# Fitting a minibinder to Treponema ComJ

How can a small helical protein grip a surface that mixes aromatic rings, charged groups and exposed backbone? Covering nonpolar atoms is favorable, but polar atoms that lose their water need new partners. A largely loop-built site on the competence protein ComJ from Treponema poses this problem for a 67-residue minibinder.

Target sequence: MKELDLSYKQFCIFNIGLDNPFNDWTDIQVQQGFSIRKESIAVMTISEAGILVVDILEEDIIIECSQRIIEFEFFVEANGVEIATITNSFQIQLKNGRYKIRIQLCSEYDGKDTCYISFLKLQQDERLPRYLKYDEEITKLTNFVLDGKSAT

Starting binder: KKTVEEILEEIKEEVKKATADLPFFPKNKLRKLVKEVEELSEEPEADREKIKEVIREIKEELKKENQ

In silico complex, binder last:
């Protein structure tokens, strides 16, 4: 398990070495709960700030406490990804290739979140991104906005 | 006299506190400055004057966040 300092109500996942990895957010992207572009995924957390505990799961399981569950398609091309907030980050080594990234968010209390992350095999005919579980902060959209832009 | 590690932890805590109530608009410039201090502090012979310079830049950027 790793701990990140949480602020800006988000964390990012991106290929190792990406310059300017944080994304900008429009109102629609806030409503959908993420801002994604080819190289970087920014994910809205439940707490605005505090501690984000990140647990990388080896198994394809659903965590009982999860309040929000979303899956993304992501192409790893730098032999790994970085998971980051504004103040700190850590790297995960992964073989290059296409993944389904499942992110499960739990909040113990305001300011203490846990994020469970799985790097799964992409199954045939999956439509990603998708939510497996919504909470009240996420607007259910017919179509997601997937053309995110780098922040300044 | 503080160690380089203590200086790094103090600026990270200051950034964390200053940005705690600021949703959705992280700046890549602020992240780059924080990573620069981190990289400088990890050098075998840490350049304390350069670290202080980058910390001043971080503090200036944090003032902009509060306007």
């Amino acid at each position: 398990m790793k701990e990140l300092d949480l602020s800006y109500k988000q964390f990012c996942i991106f290929n190792i070495g990406l310059d300017n990895p944080f994304n900008d957010w429009t109102d629609i992207q806030v409503q959908q709960g993420f801002s994604i572009r080819k190289e970087s995924i920014a994910v809205m957390t439940i707490s605005e700030a505090g501690i984000l505990v990140v647990d990388i799961l080896e198994e394809d399981i659903i965590i009982e406490c999860s309040q929000r569950i979303i899956e993304f398609e992501f192409f790893v091309e730098a032999n790994g990804v970085e998971i980051a907030t504004i103040t700190n980050s850590f790297q995960i080594q992964l073989k290059n290739g296409r993944y389904k990234i499942r992110i499960q968010l739990c909040s113990e209390y305001d300011g203490k979140d846990t994020c469970y992350i799985s790097f799964l095999k992409l199954q045939q005919d999956e439509r990603l991104p998708r939510y497996l579980k919504y909470d009240e902060e996420i607007t259910k959209l017919t179509n997601f906005v997937l053309d995110g832009k780098s922040a300044t | 006299k503080k160690t380089v590690e203590e200086i790094l932890e103090e600026i990270k805590e200051e950034v964390k506190k200053a940005t705690a109530d600021l949703p959705f608009f992280p700046k890549n410039k602020l992240r780059k400055l924080v990573k620069e201090v981190e990289e400088l502090s990890e050098e075998p012979e840490a350049d304390r004057e350069k670290i202080k310079e980058v910390i001043r830049e971080i503090k200036e950027e944090l003032k902009k966040e509060n306007q």

All structures and effects on binding here are computed, not measured, and may be mistaken. Each round edits the template, meaning the best binder so far. ComJ residues are marked as the target's, and all others belong to the binder.

## Round 1

What does p.Leu22Pro + p.Phe24Gly + p.Pro26Ala do in the binder's loop?

Prediction: The design ranks worse, and the starting binder remains the template. There, all three residues contact target Tyr8, and Phe24 also rests against target Lys9, Trp25, Val30 and Met44. The variant cannot be placed reliably. Losing the ring is a plausible cause, although each edit also alters backbone flexibility.

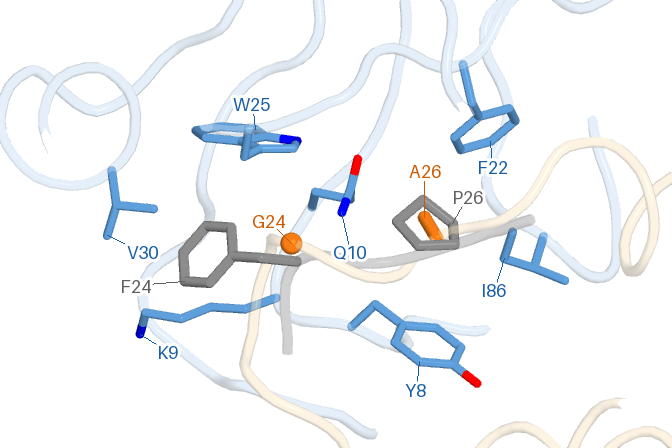
Edits p.Phe24Gly + p.Pro26Ala, with old side chains gray, new ones orange and target residues, including Tyr8, Phe22 and Trp25, blue. Here and below, any dashes link polar atoms that lie close in one sampled model; only those that persist from model to model count as bonds in the text.

## Round 2

How does p.Phe24Tyr + p.Val34Phe + p.Glu65Val fare?

Prediction: Predicted binding is sharply reduced, so the edits are dropped. No dependable pose emerges. Possible costs include a hydroxyl near target Val30 and Met44, extra bulk against target Thr87, and removal of Glu65's hydrogen bond to target Tyr8.

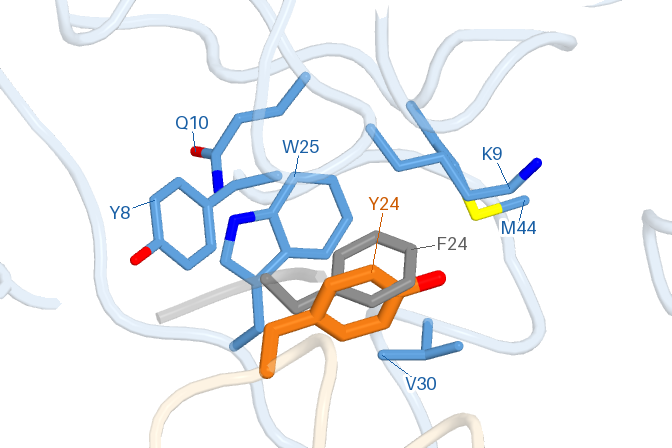
Edit p.Phe24Tyr among target Tyr8, Lys9, Trp25, Val30 and Met44.

## Round 3

What follows from p.Arg31Tyr in helix 2?

Prediction: The modelled interface improves, and this becomes the template. Arg31 lies against target Pro21 and Phe22 and forms a salt bridge with target Glu82. Tyrosine keeps that packing, hydrogen-bonds to the same glutamate and reaches target Ile86. Nearby, Asn28 and Lys35 gain hydrogen bonds to target Ser150 and Ser89, respectively. A ring with a polar tip seems to suit this nonpolar patch with an acidic edge.

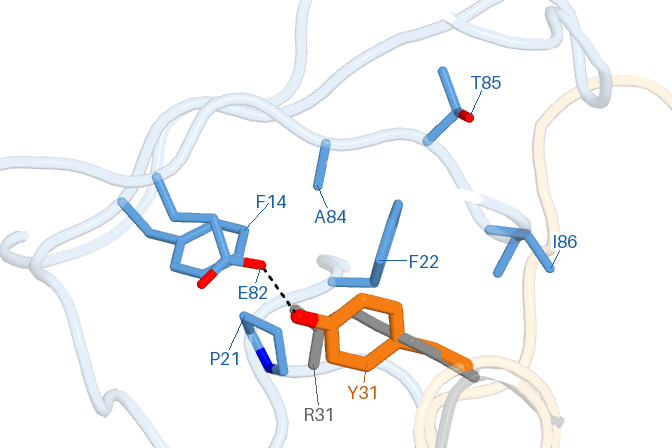
Edit p.Arg31Tyr with target Pro21, Phe22, Glu82 and Ile86.

## Round 4

How does p.Thr19Met + p.Pro26Asp + p.Glu65Arg compare?

Prediction: It ranks worse and is set aside. Its placement is too uncertain to assign contacts. Methionine lacks the hydroxyl with which Thr19 bonds to target Ser7, aspartate brings charge near target Phe22 and Ile86, and arginine reverses the charge beside target Tyr8. Any of these could contribute.

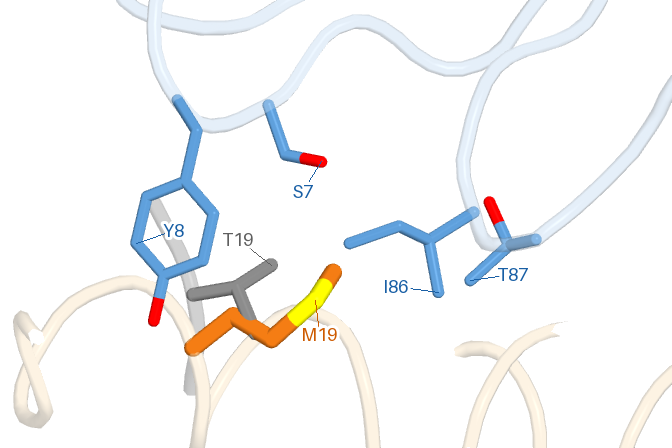
Edit p.Thr19Met near target Ser7 and Tyr8.

## Round 5

What is the effect of p.Glu65Phe in helix 3?

Prediction: Predicted binding is reduced, and Glu65 stays. Glutamate hydrogen-bonds to target Tyr8, whereas phenylalanine only grazes it. The edit apparently gives up a polar interaction for little packing in return.

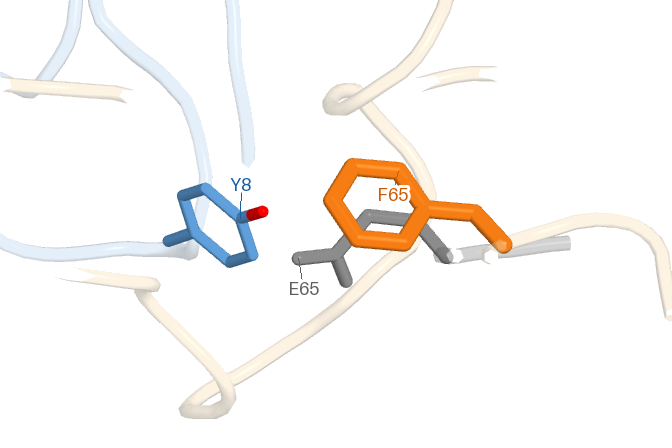
Edit p.Glu65Phe beside target Tyr8.

## Round 6

What happens with p.Tyr31Lys?

Prediction: The modelled interface deteriorates, so Tyr31 is kept. Lysine still touches target Phe22 and Ile86 and bonds to the backbone of target Thr85, but leaves target Pro21 and Glu82. Lys35 also loses its salt bridge, and Phe24 its backbone bond to target Tyr8. A flexible chain may support this arrangement less well than a ring.

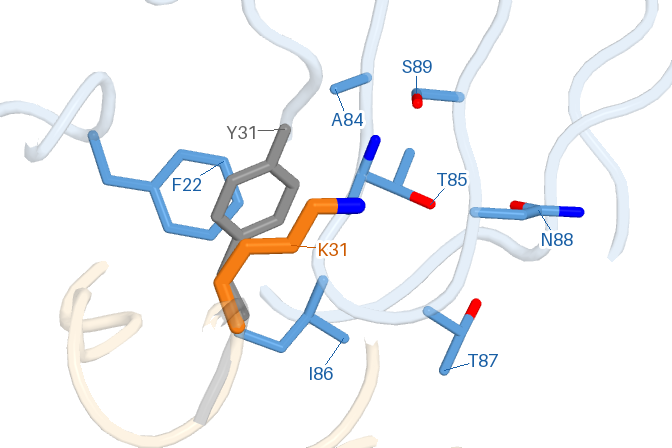
Edit p.Tyr31Lys with target Phe22, Thr85 and Ile86.

## Round 7

Where does p.Thr19Ser + p.Pro26Ala + p.Val34Ala rank?

Prediction: It ranks far better, and all three edits enter the template. In helix 1, Ser19 hydrogen-bonds to the backbone of target Tyr8, replacing threonine's bond to target Ser7. Ala26 keeps target Tyr8 and Ile86 but leaves target Gln10 and Phe22, while Ala34 still meets target Thr87.

Lys12 gains a salt bridge to target Asp5, although Leu22, Asn28 and Leu30 give up contacts. Smaller side chains may let the binder settle more snugly, but no single edit can take the credit.

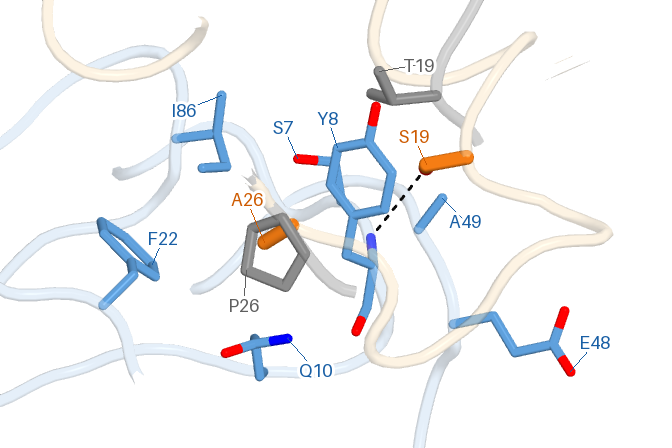
Edits p.Thr19Ser + p.Pro26Ala with target Ser7, Tyr8, Phe22 and Ile86.

## Round 8

What does p.Leu8Trp + p.Ala20Leu + p.Ala46Pro change?

Prediction: Predicted binding is improved, and the edits carry forward. In helix 1, Leu20 packs against target Glu48, which alanine scarcely reaches. Trp8 only brushes target Thr87, and loop position 46 still has no lasting target contact. Elsewhere, Ala26 regains target Phe22 and Leu30 meets target Tyr8, while Pro23 and Phe25 lose contacts. Leucine's reach may help, though its effect is not isolated.

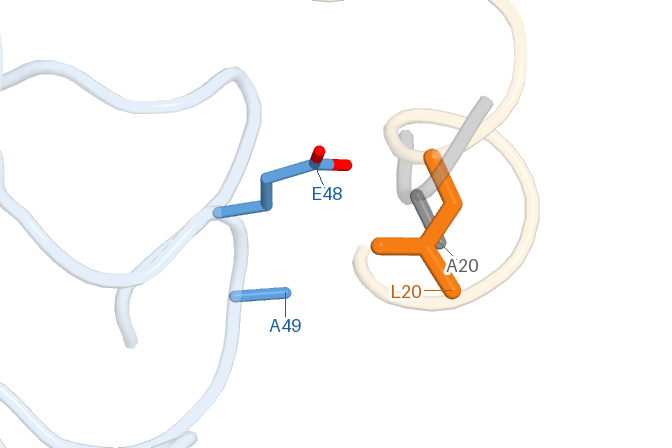
Edit p.Ala20Leu beside target Glu48 and Ala49.

## Round 9

How does the interface respond to p.Lys16Tyr + p.Phe24Met + p.Ala26Gln?

Prediction: The modelled interface deteriorates markedly, and the template stands. Tyr16, in helix 1, loses lysine's salt bridge to target Asp5 and its bond to the backbone of target Gly50. Met24 keeps the ring's packing partners but loses backbone-mediated bonds to target Tyr8 and Gln10. Gln26 leaves target Tyr8 and Ile86. The lost polar links may explain much of the decline.

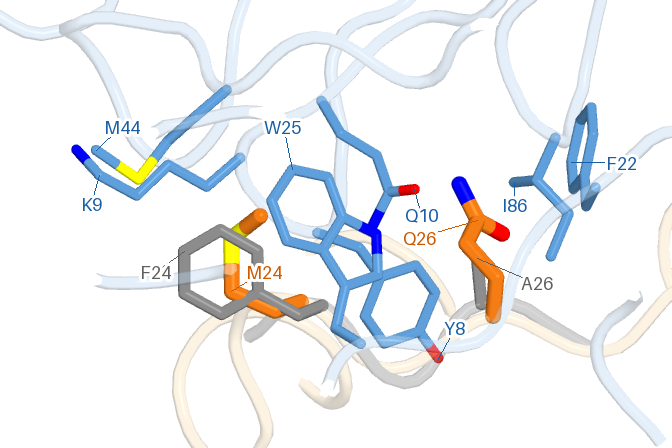
Edits p.Phe24Met + p.Ala26Gln with target Tyr8, Gln10, Phe22 and Trp25.

## Round 10

What comes of p.Lys16Arg + p.Ala26Pro + p.Ala34Val?

Prediction: The variant ranks far worse and is discarded. Arg16 keeps the salt bridge to target Asp5 but loses target Gly50. Pro26 and Val34 retain the alanines' partners, and proline adds target Gln10. Restoring their bulk may undo the fit gained in round 7, though arginine could also be responsible.

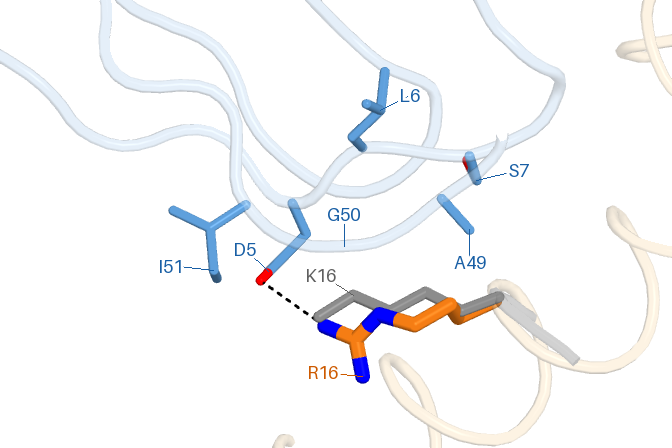
Edit p.Lys16Arg with target Asp5, Ala49 and Gly50.

## Round 11

How does p.Ala26Thr + p.Lys29Arg + p.Glu65Gln fare?

Prediction: Predicted binding is greatly reduced, and no edit is kept. Position 26 loses its hold on target Tyr8, Phe22 and Ile86, and position 65 also parts from target Tyr8. Position 29 has no stable target contact either way. Branched threonine may fit poorly in alanine's space.

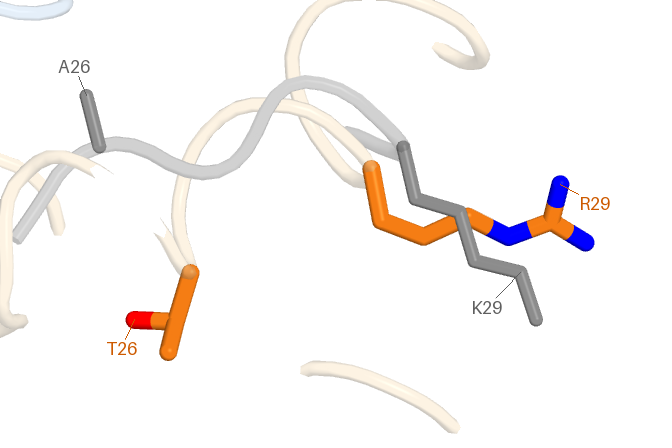
Edits p.Ala26Thr + p.Lys29Arg, with the old binder laid onto the new pose and no target residue close enough to draw.

## Round 12

What follows from p.Lys16Arg + p.Lys27Thr + p.Glu65Phe?

Prediction: This design ranks worse, leaving the template in place. Arg16 again pairs with target Asp5 without bonding to the backbone of target Gly50. Thr27, like lysine, hardly touches the target, and Phe65 disengages from target Tyr8. Since p.Glu65Phe is unfavorable alone in round 5, it probably contributes here.

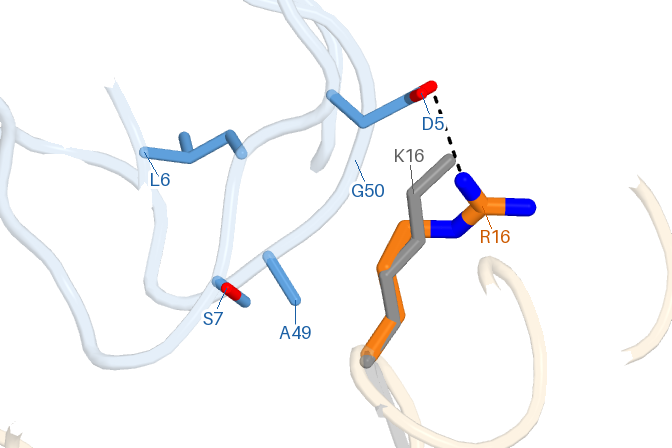
Edit p.Lys16Arg near target Asp5, Ser7 and Gly50.

## Round 13

What does p.Asn28Glu do at the start of helix 2?

Prediction: The modelled interface deteriorates, so Asn28 remains. Asparagine hydrogen-bonds to target Ser150 and the backbones of target Phe22 and Ala151. Of these bonds, glutamate keeps only the one to target Phe22. The likely reason is that an amide both donates and accepts hydrogen bonds, whereas a carboxylate only accepts.

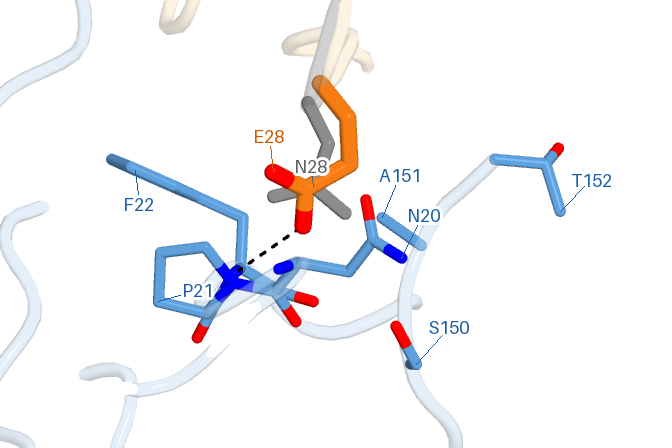
Edit p.Asn28Glu among target Asn20, Phe22, Ser150 and Ala151.

## Round 14

Where does p.Lys27Leu + p.Asn28His + p.Glu38Tyr rank?

Prediction: It ranks far worse and is not adopted. His28 keeps asparagine's bonds to the target backbone and adds one at target Asn20, but loses target Ser150. Leu27 stays peripheral, and Tyr38 settles against target Asn88. Meanwhile, Ala26 loses target Tyr8 and Ile86, suggesting that the local gains come with a poorer overall fit.

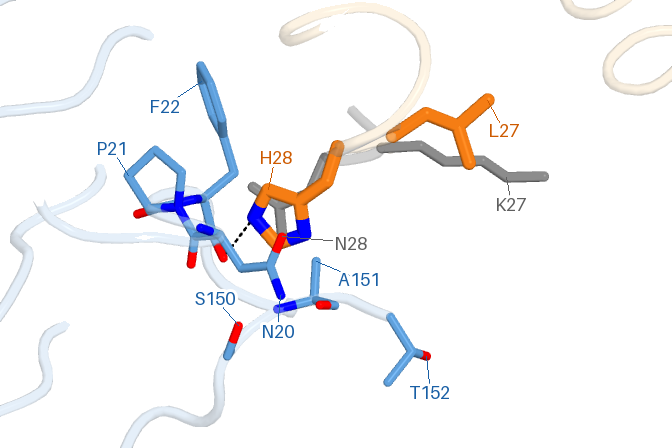
Edits p.Lys27Leu + p.Asn28His with target Asn20, Phe22, Ser150 and Ala151.

## Round 15

What is the effect of p.Glu65Leu?

Prediction: Predicted binding is reduced, and the template keeps glutamate. Leucine's side chain cannot hydrogen-bond to target Tyr8 and makes only glancing contact. Ala26 and Leu30 lose that tyrosine too, so Glu65 may help position it for packing.

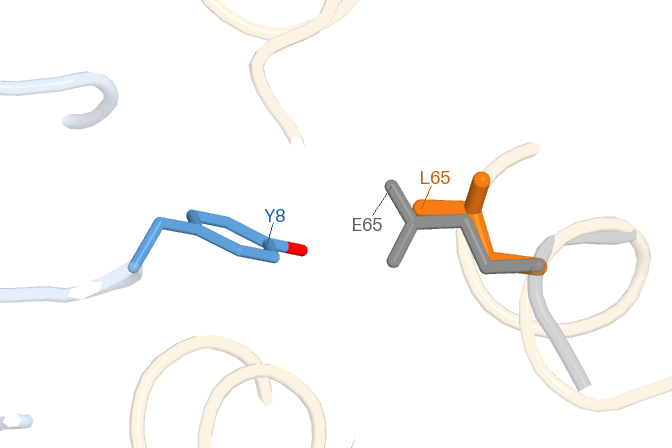
Edit p.Glu65Leu beside target Tyr8.

## Round 16

How does p.Ala34Val + p.Leu62Ala + p.Glu65Tyr compare?

Prediction: The combination ranks worse and is dropped. Val34 still meets target Thr87, but helix 3 loses both Glu65's bond to target Tyr8 and Leu62's faint contact with it. The unedited Lys16 loses its salt bridge to target Asp5, which suggests a wider shift.

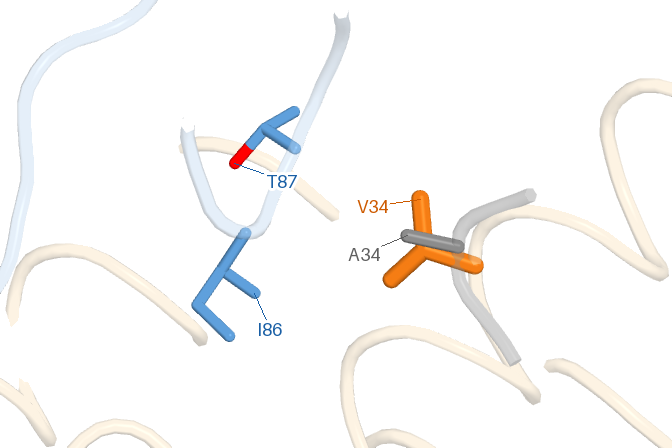
Edit p.Ala34Val with target Ile86 and Thr87.

## Round 17

What happens with p.Lys27Trp in the loop?

Prediction: The modelled interface deteriorates, and Lys27 stays. Both side chains merely skim target Ile86 and Thr152, with tryptophan also brushing target Tyr8. That tyrosine gains Val15 and Phe25 as partners but loses Ala26 and Leu30. The large ring may disturb neighboring packing without finding a seat itself.

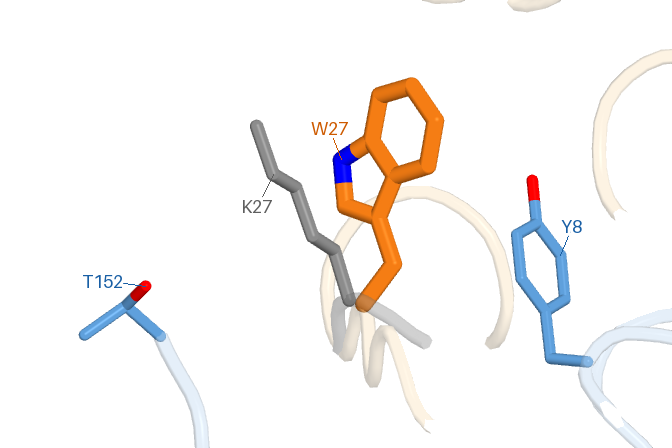
Edit p.Lys27Trp near target Tyr8 and Thr152.

## Round 18

What comes of p.Ser19Asp + p.Asn28Gln + p.Ala34Tyr?

Prediction: Predicted binding is strongly reduced, and the edits are rejected. Without a trustworthy pose, contacts cannot explain the result. Charge beside the backbone of target Tyr8, a longer amide near target Phe22 and crowding at target Thr87 are all candidates.

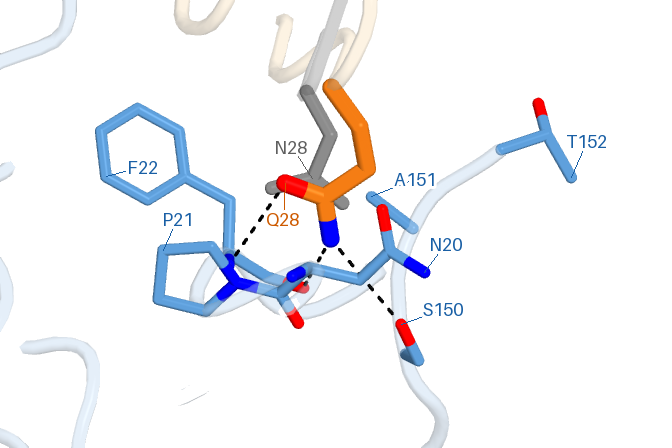
Edit p.Asn28Gln with target Asn20, Phe22, Ser150 and Ala151.

## What ComJ asks of a binder

The best design is the template from round 8, which ranks far better than the start and has a confidently predicted interface. It carries p.Leu8Trp + p.Thr19Ser + p.Ala20Leu + p.Pro26Ala + p.Arg31Tyr + p.Val34Ala + p.Ala46Pro.

Final binder: KKTVEEIWEEIKEEVKKASLDLPFFAKNKLYKLAKEVEELSEEPEPDREKIKEVIREIKEELKKENQ

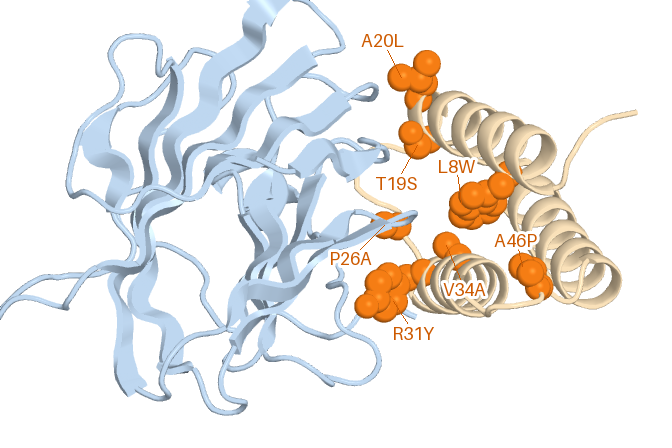
The whole final complex, with the target pale blue, the binder pale orange and side chains that differ from the start as orange spheres.

The predictions favor surrounding target Tyr8 with hydrogen bonds from Ser19, Glu65 and the Phe24 backbone, plus packing from Ala26 and Leu30. They favor phenylalanine at 24, against target Trp25, Val30 and Met44, and tyrosine at 31, spanning target Pro21, Phe22 and Glu82. Small residues at 19, 26 and 34 are favored as a group, and leucine at 20 may add useful packing.

Among the polar contacts, Asn28 offers a short amide to the target's loops. Lys12 and Lys16 pair with target Asp5, Lys32 with target Asp19, and Lys35 with target Glu82.

Single edits argue against nonpolar residues at 65, glutamate at 28, lysine at 31 and tryptophan at 27. Combined edits argue, less specifically, against replacing Lys16 or Phe24 and against adding bulk at 19, 26 or 34.